# Side-chain swaps in a minibinder against a CerR family protein

One arginine on the target does two jobs at once, pairing with two of the binder's glutamates while a phenylalanine and a valine rest against it. The target is a CerR family C-terminal domain-containing protein from Desulfobacter, and our 86-residue minibinder meets it mainly through its own third helix. Every structure and binding outcome here is computed, and none is measured.

Target: MAGSEQGPRVSRIILREQMFPSPAYDTIFEGFLKPVLNALSTLIMAASGECDPRQATFKAMTLMGQVVIFRVARETIVRGLDLEGYSPEELEEIRRVLVANALAITATPSESSIRK

Starting binder: MDEVIKRYEREIKKLRKEYGGDEEFKKIIEAFEFIIRFLKKLDKYKKYAKENGEEDDEDIRVFIFMLEVFLELFERLADRYDEKNN

Co-folded model of the target and the binder:
Amino acid sequence: MAGSEQGPRVSRIILREQMFPSPAYDTIFEGFLKPVLNALSTLIMAASGECDPRQATFKAMTLMGQVVIFRVARETIVRGLDLEGYSPEELEEIRRVLVANALAITATPSESSIRK
Amino acid sequence: MDEVIKRYEREIKKLRKEYGGDEEFKKIIEAFEFIIRFLKKLDKYKKYAKENGEEDDEDIRVFIFMLEVFLELFERLADRYDEKNN
Repeated sequence: MAGSEQGPRVSRIILREQMFPSPAYDTIFEGFLKPVLNALSTLIMAASGECDPRQATFKAMTLMGQVVIFRVARETIVRGLDLEGYSPEELEEIRRVLVANALAITATPSESSIRK
Repeated sequence: MDEVIKRYEREIKKLRKEYGGDEEFKKIIEAFEFIIRFLKKLDKYKKYAKENGEEDDEDIRVFIFMLEVFLELFERLADRYDEKNN
């Protein structure tokens, strides 16, 4: 049971810096967002036959965006759906939608990858 | 949470054994591992917060949700790649 004096405060501060844009945004981008975007781009090219790295990056950004929007635009979404907040059941339902969208978007390469 | 983390750790071991020599797939495995490490930090924070009377934090629940979605996307796309090459 180590770190009881500083554990929760330090962990919360670290999470807040990683989750919210701030003067440390470059650190959050380099430490979390960029590796995820790069991995998604690589995987999209590998799994869908997308040969154009730019198109794969655009698709990766849309996948990142559809997930992140539920955090960034929480107030708009919660008010728009007349919710008090996100329940675990609602998040699971949203997950199913997001995964289905991602699989559809990456099912075939873009027209630029097919070559006209 | 512990069960989910253990499941994905087993998935990583399987992928590393099968595709560890594939340079492009190695980057995917590293990102997978990075997200798992982040989930472990969030799980420790969540457990500690619960012990200190700070119950169900929606912000943490949503962040865990985002990481789990990314893990599932990685898994599903990796499966699709595996099916194409095997």

Each step swaps binder residues in the best design so far, and only predicted improvements carry forward.

1. Imagine the starting binder with E58→N + I60→E. How does its affinity compare? It is predicted to be lower. E58, on the third helix, forms a salt bridge with target R74 and lies against the target's G85 and Y86, whereas neutral N58 only grazes that patch. Position 60 has no steady contact either way, so the lost charge pair is the likelier cause.

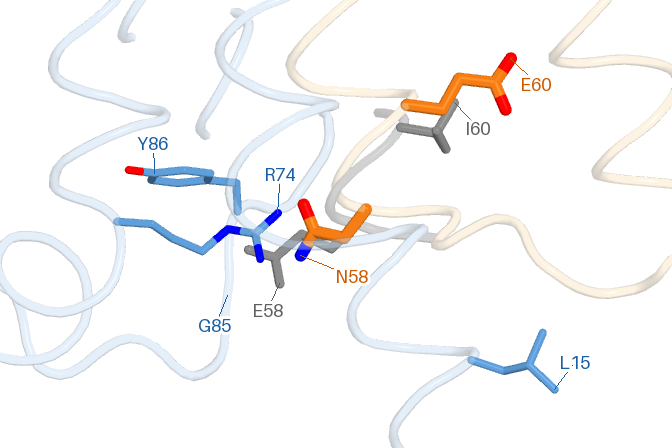
E58→N + I60→E near target L15, R74, G85 and Y86, with old side chains gray, new ones orange and target residues blue. These views use one predicted model apiece and draw its polar contacts as dashes; only those that persist from model to model count as bonds in the text.

2. Is V69→R + F74→Q predicted to bind more strongly? No, far more weakly. V69 sits against target V67, R95 and L98, and F74 against target A39, L40 and L43. The variant cannot be placed reliably, so we can only infer that these largely oily patches reject the charge, the amide or both.

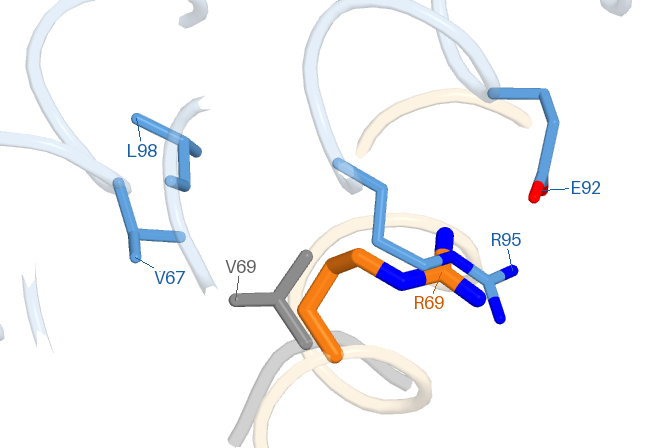
V69→R, overlaid on the earlier pose, with target V67, E92, R95 and L98.

3. Does F34→Y + E58→R enhance binding? No, it reduces predicted binding. On the second helix, Y34 touches target F32 just as the phenylalanine does. R58, however, puts a positive charge beside target R74, and turning attraction into repulsion plausibly explains the loss.

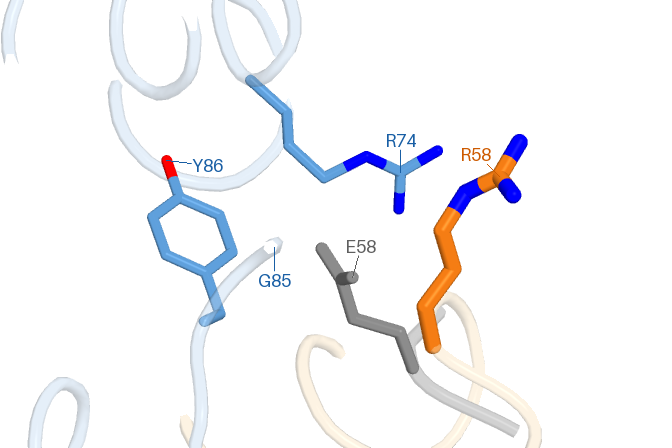
E58→R with target R74, G85 and Y86.

4. Is the binder worse after M66→F + E72→D? Yes, it is modelled to bind worse. Flexible M66 reaches target V67, V68 and R71, while the rigid ring reaches only V67. The shorter D72 keeps the salt bridge to target R95 but loses target V99. The binder also shifts, and either swap could be responsible.

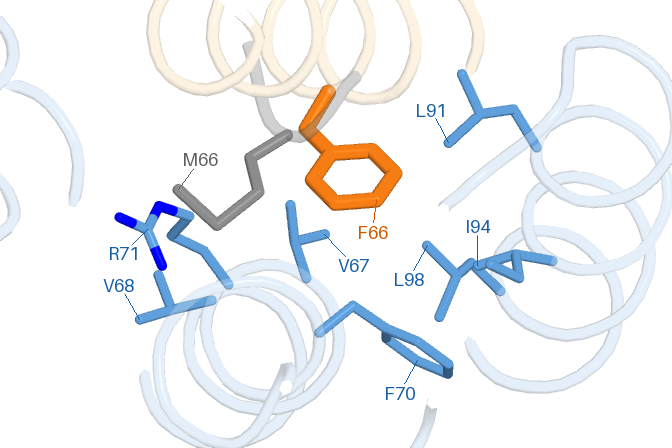
M66→F among target V67, V68, R71 and their neighbors.

5. Which word fits binding after R61→F, stronger or weaker? Weaker, by prediction. R61 hydrogen-bonds to the backbone of target Y86 and touches target P88 and L91; phenylalanine keeps only L91. The pose moves, and binder V69 and F74 each lose a contact, suggesting that the ring disturbs how the whole helix sits.

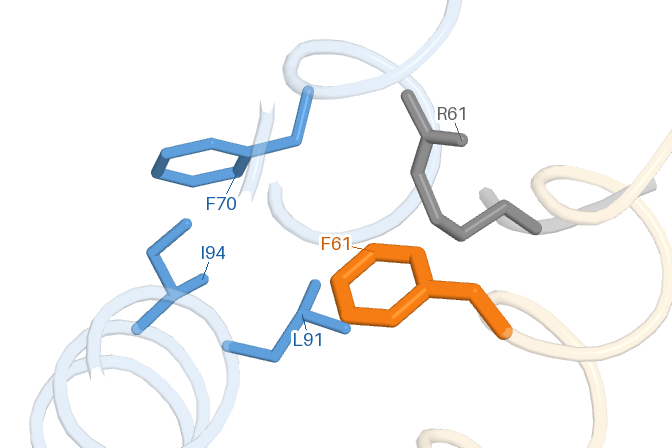
R61→F, with the old binder overlaid on the new pose, beside target F70, L91 and I94.

6. Suppose the only difference is E51→Q + R61→Q. Where does affinity go? The computed affinity is roughly unchanged. Position 51, on the second helix, has no lasting contact in either form, and Q61 gives up all the arginine's contacts. Those therefore look dispensable, which points to the ring itself as the trouble in step 5.

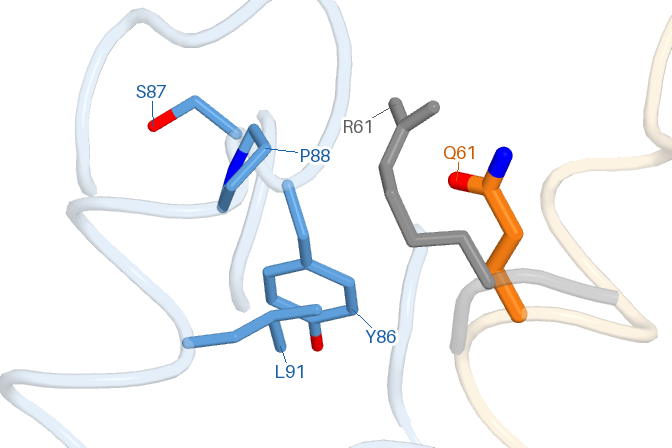
R61→Q with target Y86, S87, P88 and L91.

7. Should we expect E58→D + F63→Y to bind more strongly? No, predicted binding is comparable. D58 leaves the target's G85 and Y86 but holds the bridge to R74, so charge seems to matter more than length here. F63 has no steady partner in this model, and Y63 merely brushes target Y25 and R71.

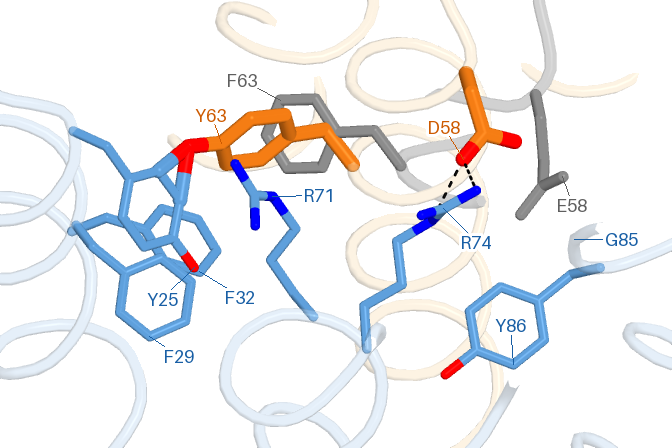
E58→D + F63→Y with target residues including Y25, R71, R74 and Y86.

8. Does L73→M improve binding? Yes, predicted binding improves, and the swap carries forward. L73, on the third helix, touches target L63, V99 and A102, while M73 touches just L63 and A102. The contacts alone do not explain the gain, though an unbranched, flexible chain may fit this hydrophobic spot more comfortably.

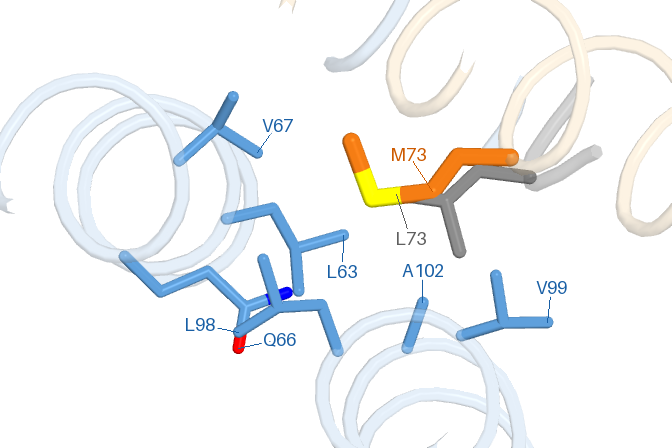
L73→M among target L63, V99, A102 and their neighbors.

9. Does R80→K make a worse binder than the best design so far? No, it is predicted to bind about the same, and R80 stays. Late in the third helix, arginine hydrogen-bonds to the backbones of target L103 and T106 and to T106's side chain. Lysine loses the T106 backbone bond but keeps the others, so another long, positive donor apparently serves.

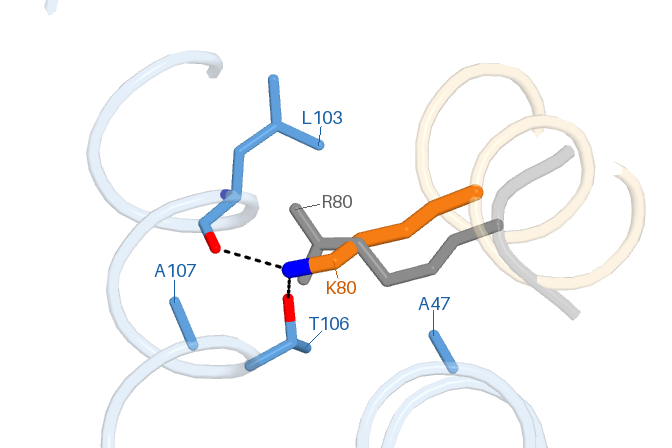
R80→K with target A47, L103, T106 and A107.

10. Stronger or weaker with F38→Y + F65→L? Much weaker, the prediction says. F38, on the second helix, rests on target I28 and F32, while Y38 scarcely reaches F32. L65 retains the phenylalanine's partners, target L91, I94 and R95. A hydroxyl beside oily residues and a smaller side chain at 65 may both cost something, but we cannot separate them.

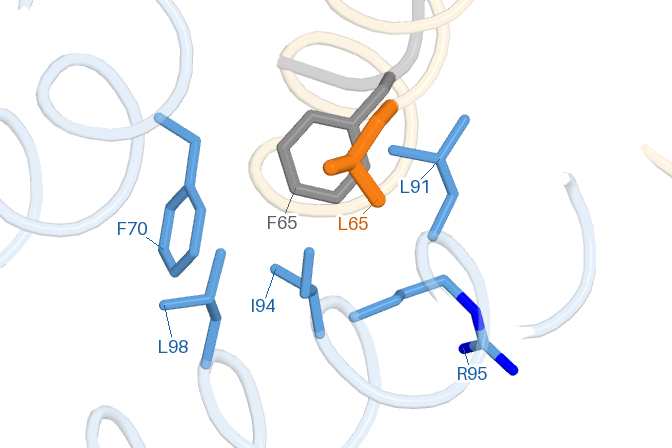
F65→L with target F70, L91, I94, R95 and L98.

11. Picture the best design so far with D22→N + F63→D. How does affinity compare? It is predicted to be higher, and both swaps are kept. Position 22 lies in a loop, with no steady contact before or after. F63, by now resting on target Y25 and F29, gives way to an aspartate that hydrogen-bonds to target S11 and forms a salt bridge with target R71. These polar links probably outweigh the lost aromatic packing, although the swap is not tested alone.

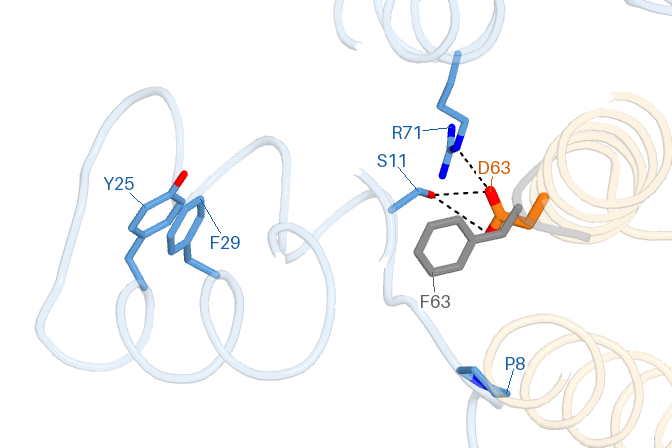
F63→D with target P8, S11, Y25, F29 and R71.

12. Is D59→K + F65→M predicted to bind more tightly? No, it appears to bind more weakly. D59 bridges target R12 and R71, whereas lysine shares their charge and hardly meets R71. M65 keeps the ring's partners and adds target L98. The charge reversal is the natural suspect, though losing the ring may also count.

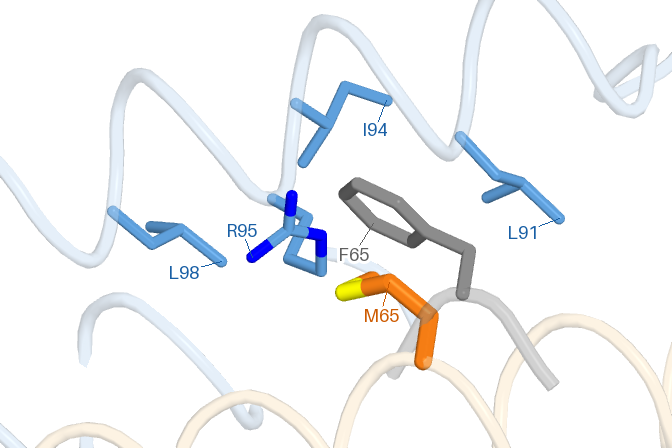
F65→M with target L91, I94, R95 and L98.

13. Does V62→N + L77→F enhance binding? No, modelled binding is essentially unaltered, and neither swap is kept. L77 touches target L43, A47 and T106, and the larger F77 adds target I44, L63 and A102. Polar N62 keeps target R71 but loses target Y86. A gain and a loss may cancel, or neither may matter much.

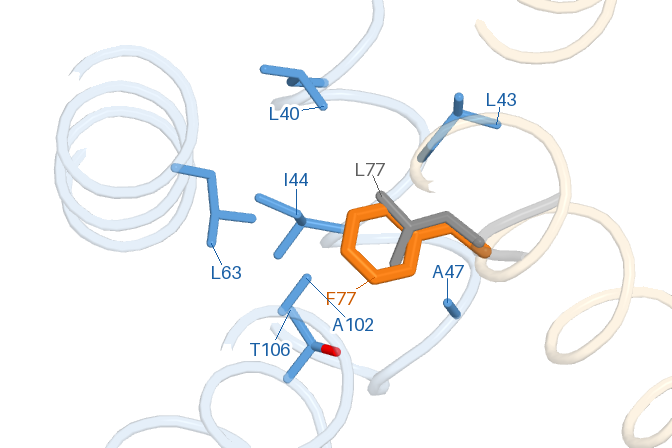
L77→F among target residues including L43, I44, A47, L63 and A102.

14. Is the binder worse after L67→R + L77→M? No, it is predicted to bind better, and both swaps carry forward. M77 keeps the leucine's partners and adds target I44. L67 has no steady contact at this stage, and R67 just skims target G7 and S11. Better hydrophobic filling at 77 is a reasonable guess, but either swap could supply the gain.

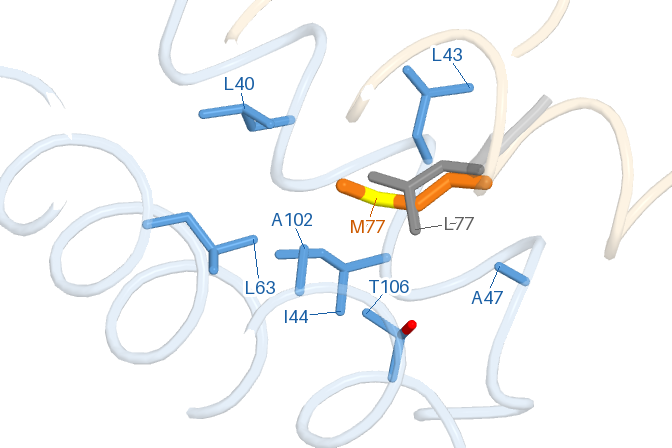
L77→M among target residues including L43, I44, A47 and T106.

15. Which is it for V62→I + R80→F, stronger or weaker? The computed binding is weaker. I62 touches target R71 and Y86, as valine does. F80 lies against target A47, T106 and A107 but cannot make the arginine's hydrogen bonds. Since lysine is tolerated here, the missing donor is the likely reason.

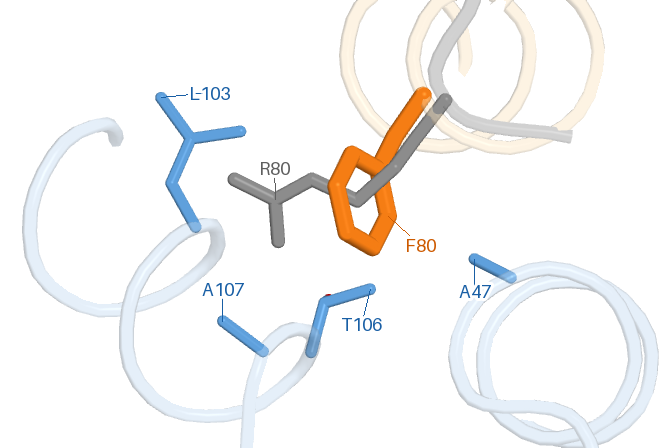
R80→F with target A47, L103, T106 and A107.

16. Imagine changing only R61→F + R76→K. What happens to affinity? It is predicted to fall sharply. R61 holds the target's Y86 backbone and R76 lies on target V99 and L103, but the variant yields no trustworthy pose to compare. R61→F is unfavorable alone in step 5, so it probably contributes; the lysine's share is unknown.

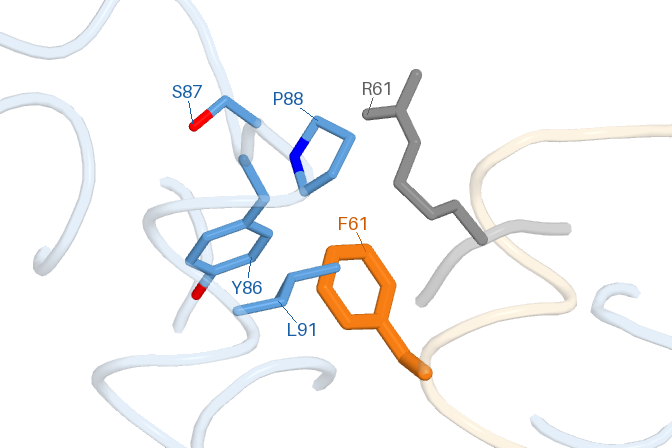
R61→F, overlaid on the earlier pose, with target Y86, S87, P88 and L91.

The best design overall comes from step 14. It carries D22→N + F63→D + L67→R + L73→M + L77→M and is predicted to bind far better than the start.

Final binder: MDEVIKRYEREIKKLRKEYGGNEEFKKIIEAFEFIIRFLKKLDKYKKYAKENGEEDDEDIRVDIFMREVFLEMFERMADRYDEKNN

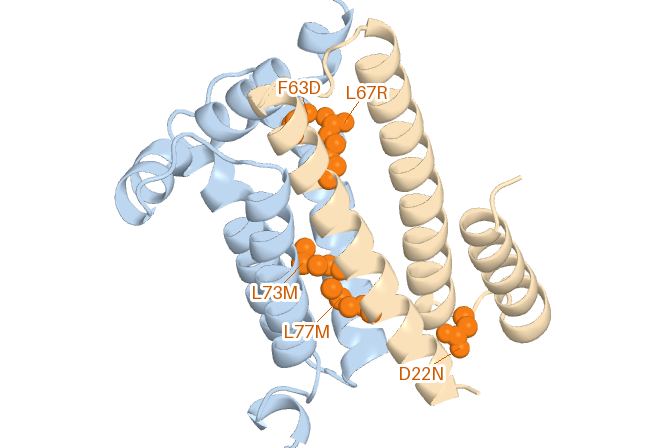
The whole final complex, with the target pale blue, the binder pale orange and side chains that differ from the start as orange spheres.

So what does this target want? The predictions favor a binder whose third helix begins with acids: glutamate or aspartate at 58 for target R74, D59 for target R12 and R71, and D63 for target S11 and R71. They favor a hydrophobic face next, built from F65, M66, V69, F70 and F74, with methionine at 73 and, less certainly, at 77. Alongside that face, binder E72 pairs with target R95, and position 80 suits a long hydrogen-bond donor, arginine or lysine, for target L103 and T106.

The predictions disfavor phenylalanine at binder position 61. On the looser evidence of paired swaps, they also argue against removing the acids at 58 and 59, putting polar side chains at 69 and 74, replacing F65, and placing a ring at 66 or 80.